Researcher: A tyrosine sits on a strand beside a small loop in our target, the bleomycin resistance protein from Microbacteriaceae. The binder is a nanobody.

Target: MTTPWRGSSAAILPVADLQRAVDFYRGIGFEAEIAAVGGYAFVEAGGIRFHLSETVGFDPFVHAAMVYLYVDDVDAVHAAIDLEDAASLIYAELVARRSRGESLARIRPVQDESWGMREFSFADPDNNLIRVGTPLAVS

Starting binder: QLQLVESGGGLVQAGGSMRLSCAASRNIRDYLNGWHRQAPGKQRELVAKILGSGTNYADSVKGRFTISRDNTKNTVYLQMNSLKVEDTAVYYCAALFIRVREEYWGQGTQVTVSS

Structure prediction before any mutation:
């Protein structure tokens, strides 16, 4: 296939509090750089790149984004993240945290999915959903 | 190299309006553009930013200030309404070229709001 589409991509995730989001992603193993102009950050690890854009008036139940990250070792990535299990949080508690401006970060366990991926997901403090997976081996 | 030149600052009465302009030396379509301000003795703070059609504002100016961009004139504007004495600051235009993470700043323009 010959195409001029050569390069890479980076999602831009909206966040309510840029420093909180940067601290979160650093805490789970990313490098993060806040642009000197402010309100924007670059996040990267192991070839995975995305950005954070500070967004005033952000509603995490309306505007949060979703991204899918392909990783080599989904179990090792999951083991490196220390977050509250999403199954232990009911919707009313998430609504209460939103009202108090508190972090919505939480994680789900790794599972083999019927669509051929071994994956898990986590939410960051602004409820952006990060799905993480690797293809299941073909037998 | 992108150059940014602010204009439109000066003295204004509280409750008044003022529009700042930031002329860019070349096309600004692909940049994140912002206005920042620094009041005496305070840290520089982001006031407003624009990326594509998306705009965002600091809580202290929301509803009173409007950022806009005219790509045909390579100019970014900050319309400031209902000005307060606490809006007194040096205002800086900034641009971020995301692809190569290059940041550009103007020299600043003084805005003074008198009671």
């Amino acid at each position: 296939m010959t195409t001029p589409w050569r390069g890479s991509s980076a999602a831009i995730l909206p966040v309510a509090d840029l420093q909180r989001a940067v601290d979160f992603y650093r805490g789970i193993g990313f490098e993060a750089e806040i642009a000197a102009v402010g309100g924007y950050a670059f996040v990267e690890a192991g070839g995975i790149r995305f950005h954070l854009s500070e967004t005033v008036g952000f509603d995490p139940f309306v505007h949060a984004a979703m991204v899918y990250l392909y990783v080599d070792d989904v179990d090792a990535v999951h083991a490196a993240i220390d977050l509250e299990d999403a199954a232990s949080l009911i919707y009313a508690e998430l609504v209460a945290r939103r009202s108090r401006g508190e972090s919505l970060a939480r994680i789900r366990p790794v599972q083999d999915e019927s669509w051929g991926m071994r994956e898990f997901s986590f939410a960051d403090p602004d409820n952006n959903l990060i799905r993480v997976g690797t293809p299941l081996a073909v037998s | 190299q992108l150059q940014l030149v602010e204009s439109g600052g000066g003295l204004v009465q509280a409750g008044g309006s003022m529009r700042l302009s930031c002329a860019a030396s070349r096309n600004i379509r692909d940049y994140l553009n912002g206005w920042h301000r620094q009041a005496p003795g305070k840290q520089r703070e982001l006031v407003a930013k624009i990326l594509g059609s998306g705009t965002n504002y600091a809580d202290s100016v929301k509803g009173r200030f409007t950022i806009s961009r005219d790509n045909t004139k390579n100019t970014v504007y900050l319309q400031m309404n209902s000005l307060k004495v606490e809006d007194t600051a040096v205002y800086y235009c900034a641009a971020l070229f995301i692809r190569v993470r290059e940041e550009y700043w103007g020299q600043g323009t003084q805005v003074t709001v008198s009671s």

Modeller: Every complex here is a computed model, so the binding outcomes are predictions too, not measurements. Numbering runs sequentially along each chain, not by an antibody scheme. Residues are the binder's unless we call them the target's.

Researcher: The start has no reliable pose to read contacts from. If built with A58W in CDR2 and V100R in CDR3, would it bind better?

Modeller: Most likely, yes, and this becomes the working design. W58 rests against target E54, while R100 finds no lasting partner. The broad ring may help seat the binder, though neither mutation is isolated.

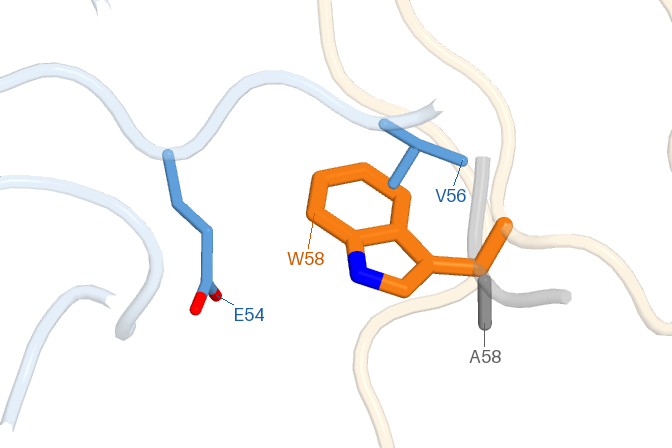
A58W near target E54 and V56, with the old side chain gray, the new one orange and target residues blue. The close-ups each come from a single predicted structure, whose polar contacts are dashed; the text goes by what most predictions agree on, which may be fewer bonds.

Researcher: L51 grazes target Y40. E103 lies against target A35, A36 and V37, hydrogen-bonding to the A36 backbone. Tell me whether L51Y with E103A affects binding.

Modeller: It isn't predicted to, so neither is kept. Y51 brushes target I12, A103 skims target A36 and V37, and L96 leaves target F42. The hydrogen bond may be dispensable.

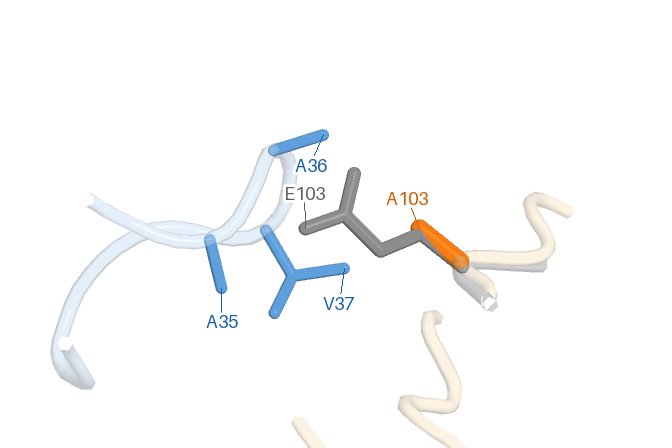
E103A beside target A35, A36 and V37.

Researcher: This round combines R29A, W58A, R101K and E103G. R29 has no stable contact, W58 meets target E54, and E103 the target's A35–V37 loop. R101 forms salt bridges with target E33 and E44 and leans on target F42. Is binding up, down or flat?

Modeller: Down, by prediction, with no dependable pose. Losing the tryptophan ring is a plausible cause, but four mutations share the result.

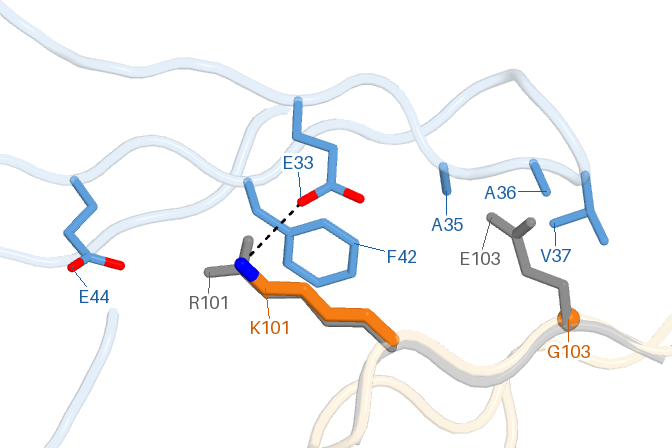
R101K and E103G with target E33, A35–V37, F42 and E44.

Researcher: Y57 grazes target V56, and R101 holds target E33, E44 and F42. Would a variant with Y57F and R101N beat the working design?

Modeller: Probably not; it is expected to fall far short. No clear pose emerges, perhaps because asparagine lacks arginine's reach and charge.

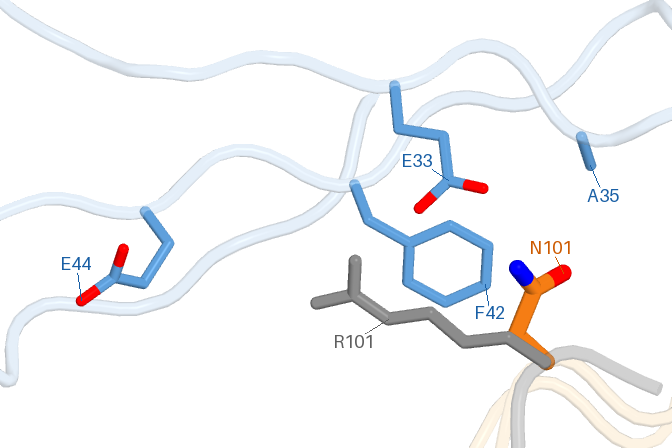
R101N with target E33, A35, F42 and E44.

Researcher: Y31 has no steady partner, while W58, R101 and E103 retain their contacts. Do Y31F, W58A, R101K and E103P together affect binding?

Modeller: They seem to: predicted binding weakens sharply, and the pose is uncertain. The tryptophan is gone again, and proline may also distort CDR3.

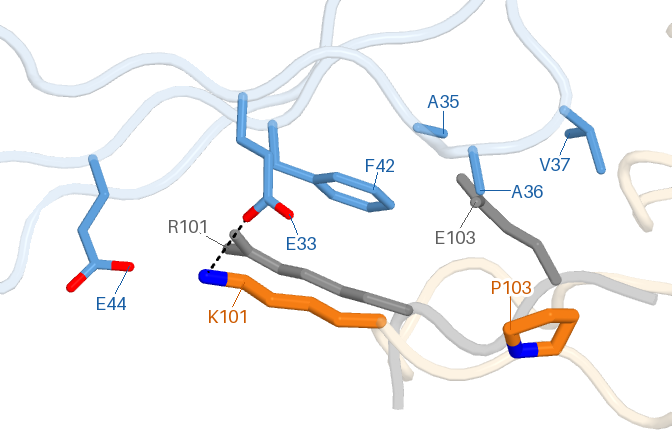
R101K and E103P with target E33, A35–V37, F42 and E44.

Researcher: Take Y31F, L32M, Y57H and E103G. Y31 is unengaged, L32 in CDR1 meets target Y40, Y57 skims target V56, and E103 lines the target's A35–V37 loop. Up, down or flat?

Modeller: Up, in the prediction, and all four carry forward. M32 still meets target Y40, F31 and H57 lack stable contacts, G103 just reaches target V37, and L96 loses target F42. Flexible methionine may fit the tyrosine better, but this round cannot assign credit.

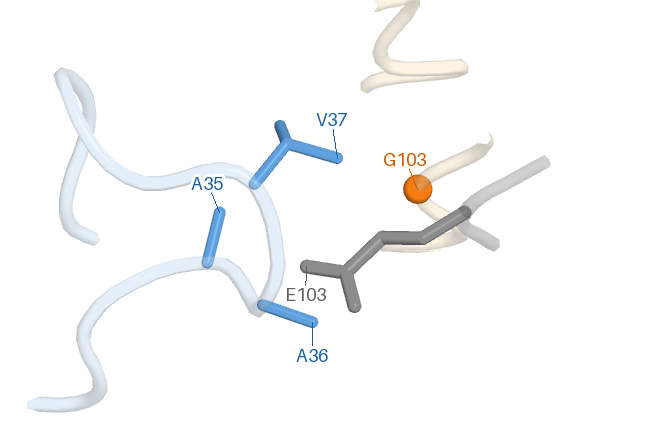
E103G beside target A35, A36 and V37.

Researcher: L96 nestles among target A35, V37 and Y40, and R101 still engages target E33, E44 and F42. Would L96Q with R101S bind better?

Modeller: Probably not; modelled binding is far weaker, with no settled pose. Glutamine likely suits that nonpolar patch poorly, and serine cannot form salt bridges.

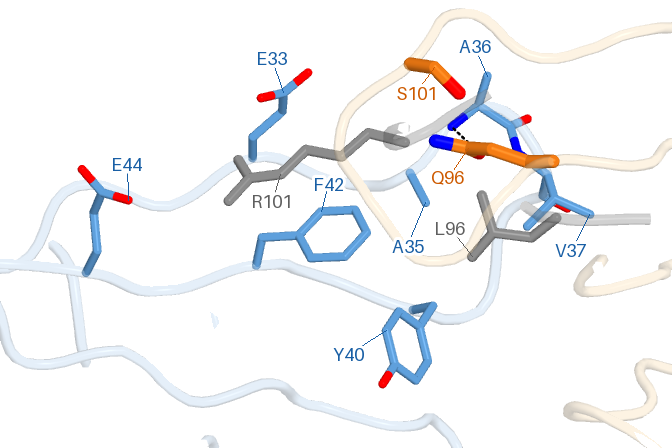
L96Q and R101S with target E33, A35–V37, Y40, F42 and E44.

Researcher: L51 now presses on target Y40, A94 on target V37, and I98 on target Y40 and F42. Y104 brushes target V37. Tell me whether L51D, A94L, I98M and Y104F affect binding.

Modeller: They seem to: computed binding weakens. M98 keeps target F42 but loses Y40, and F104 disengages. D51 and L94 keep their partners, D51 and S53 both hydrogen-bond to target S53, W58 gains target V56, and L96 regains target F42. Those gains may not repay placing a charge against the tyrosine and removing isoleucine from it.

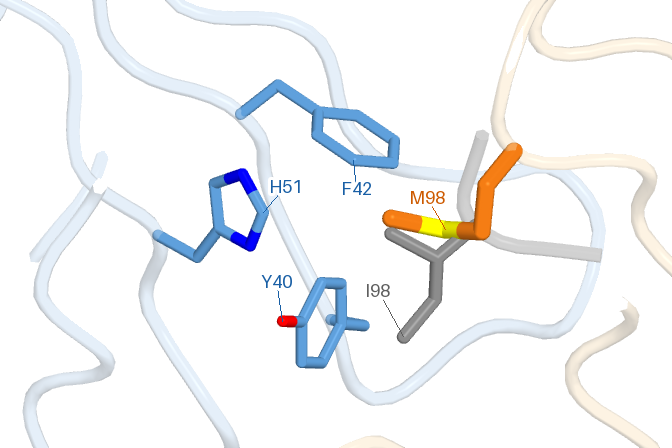
I98M with target Y40, F42 and H51.

Researcher: I98 spans target Y40 and F42, and R101 meets target F42, E33 and E44. Up, down or flat after I98M with R101L?

Modeller: Far down, as modelled, leaving no trustworthy pose. Leucine cannot complement the target's glutamates, and methionine may fit the two rings less well.

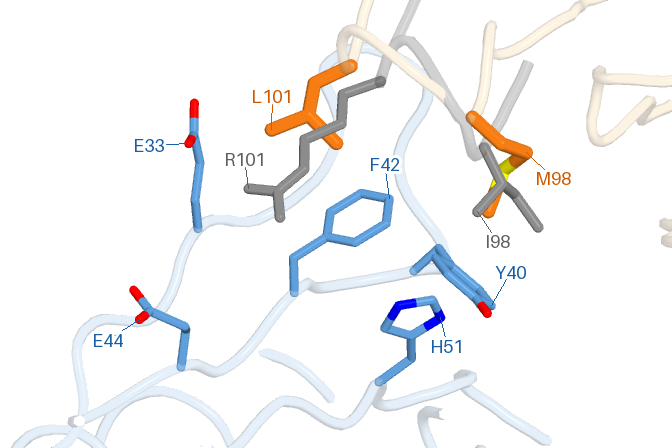
R101L and I98M with target E33, Y40, F42, E44 and H51.

Researcher: W58 currently rests on target T55, and R101 has the same partners. Would W58L with R101H beat the working design?

Modeller: Probably not; it is predicted to fall short. L58 only grazes target V56. H101 keeps target F42 and hydrogen-bonds to target E33, but the salt bridges vanish. Either loss could matter.

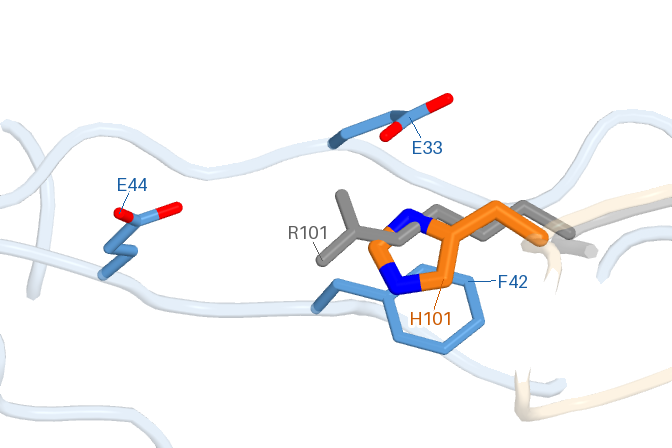
R101H with target E33, F42 and E44.

Researcher: F97 in CDR3 makes no lasting target contact. Does F97D affect binding?

Modeller: It seems to: predicted binding improves, and D97 is kept. It has no steady partner either, although W58 gains target V56. Direct contacts don't explain this; the effect may come through loop shape.

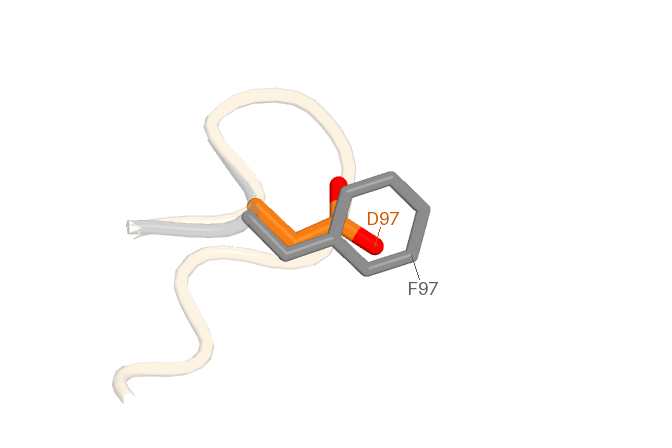
F97D, with no target residue close enough to draw.

Researcher: M32 lies against target Y40. Up, down or flat after M32L?

Modeller: Down by a large predicted margin. Leucine still touches the tyrosine, but N56 loses target V56. This lone mutation shows methionine is preferred, possibly because branched leucine shifts how the binder sits.

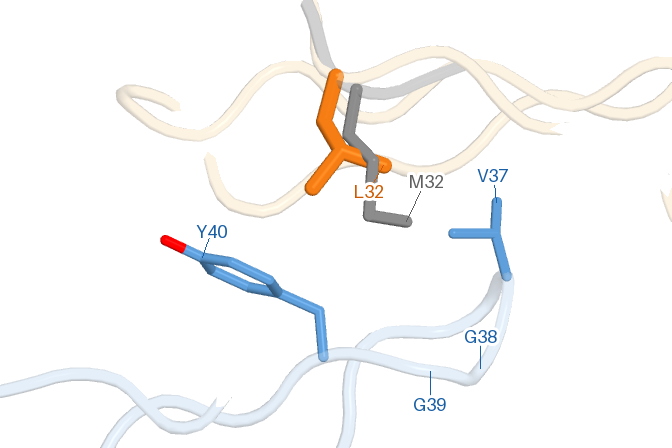
M32L with target V37, G38, G39 and Y40.

Researcher: W58 covers target E54 and V56. If W58V were built, would it bind better?

Modeller: Probably not; expect weaker binding. Valine reaches only target V56, and L51 comes off target Y40. A small side chain apparently cannot replace the ring's breadth.

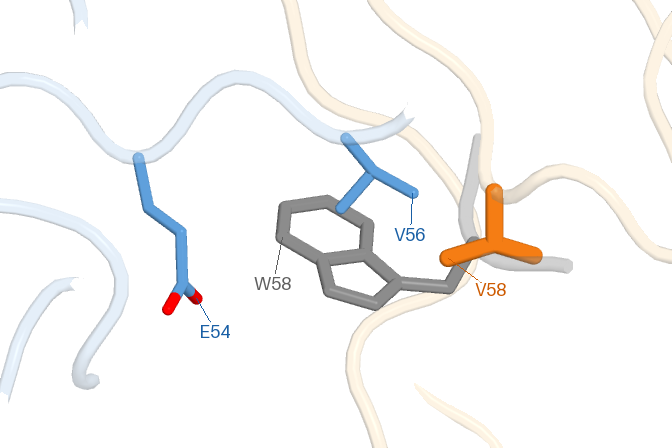
W58V with target E54 and V56.

Researcher: Consider R29A, D30S, G54E and R101K. The first three positions lack stable contacts. R101 now touches target F42 and pairs with target E44, but sits near the target's positive R49. Tell me whether binding changes.

Modeller: It seems to: modelled binding improves, and all four join the working design. Binder E54 brushes target T55. K101 keeps target F42, with neither the salt bridge nor the close like charge. Reduced repulsion may help, though the other mutations could contribute.

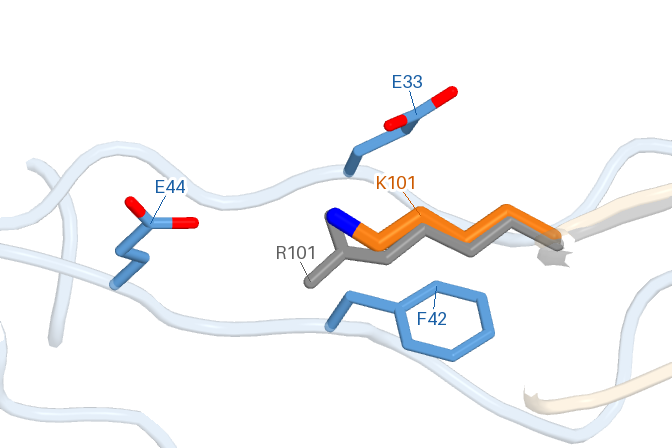
R101K with target E33, F42 and E44.

Researcher: M32 still meets target Y40 in this new setting. Up, down or flat with M32L?

Modeller: Down again, by prediction. Leucine keeps the same partner, so the contacts don't explain it, though a poorer fit is plausible.

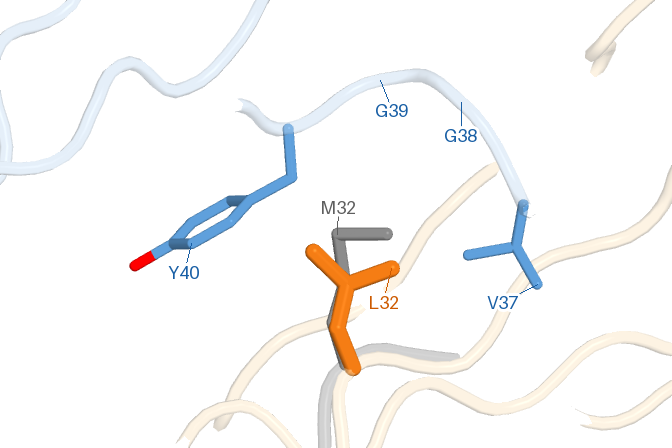
M32L beside target V37, G38, G39 and Y40.

Researcher: N56 lies on target T55 and V56, hydrogen-bonding to the latter's backbone. H57 grazes target V56, W58 covers target E54 and V56, and K101 meets target F42. Would N56F, H57M, W58N and K101L beat the working design?

Modeller: Probably not; predicted binding falls far short, and no pose is convincing. Disturbing CDR2's grip and position 101 together likely removes too much support.

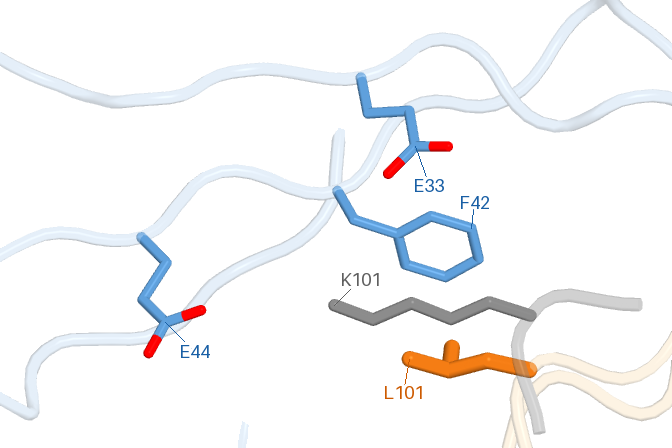
K101L with target E33, F42 and E44.

Researcher: K101 leans on target F42. Does K101R alone affect binding?

Modeller: It doesn't appear to in the prediction, so lysine stays. Arginine keeps target F42 and regains the salt bridge to target E44, but approaches target R49. Those effects may cancel, which suggests R101K alone does not explain the earlier gain.

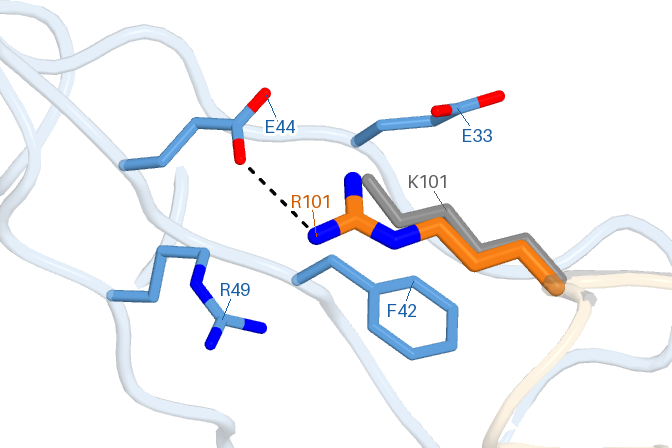
K101R with target E33, F42, E44 and R49.

Researcher: Which design comes out best overall?

Modeller: The one carrying R29A, D30S, Y31F, L32M, G54E, Y57H, A58W, F97D, V100R, R101K and E103G. It is predicted to bind far better than the start, with moderate confidence in its interface.

Final binder: QLQLVESGGGLVQAGGSMRLSCAASRNIASFMNGWHRQAPGKQRELVAKILGSETNHWDSVKGRFTISRDNTKNTVYLQMNSLKVEDTAVYYCAALDIRRKEGYWGQGTQVTVSS

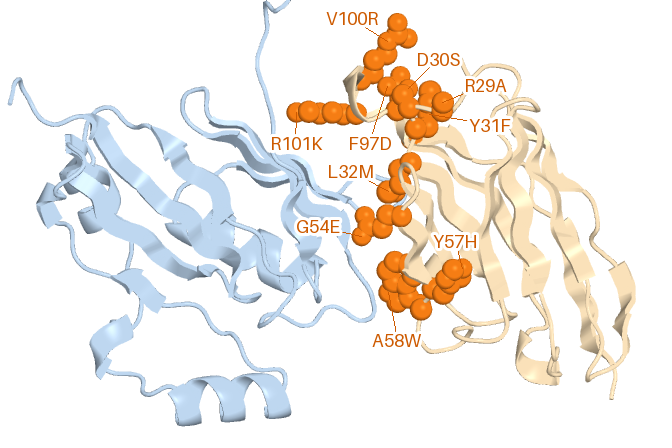
The final complex, with the target pale blue, the binder pale orange and side chains that differ from the start as orange spheres.

Researcher: What does this target want from a binder?

Modeller: The predictions favor nonpolar cover for the target's V37, Y40 and F42. M32, L96 and I98 surround the tyrosine, I98 also reaches the phenylalanine, and A94, L96 and framework W105 meet the valine. Broad, aromatic W58 spans target E54 and V56.

Polar side chains supply hydrogen bonds: framework H36 to the backbone of target V37, N56 to that of target V56, and K49 to target S53 and the backbones of target G39 and E54. Position 101 favors a long, positive side chain against target F42, with lysine and arginine about even.

The predictions argue most directly against leucine at 32 and a small residue at 58. They also disfavor shorter, neutral residues at 101, glutamine at 96 and methionine at 98, though only in combined mutations. Away from the contacts, they prefer aspartate to phenylalanine at 97.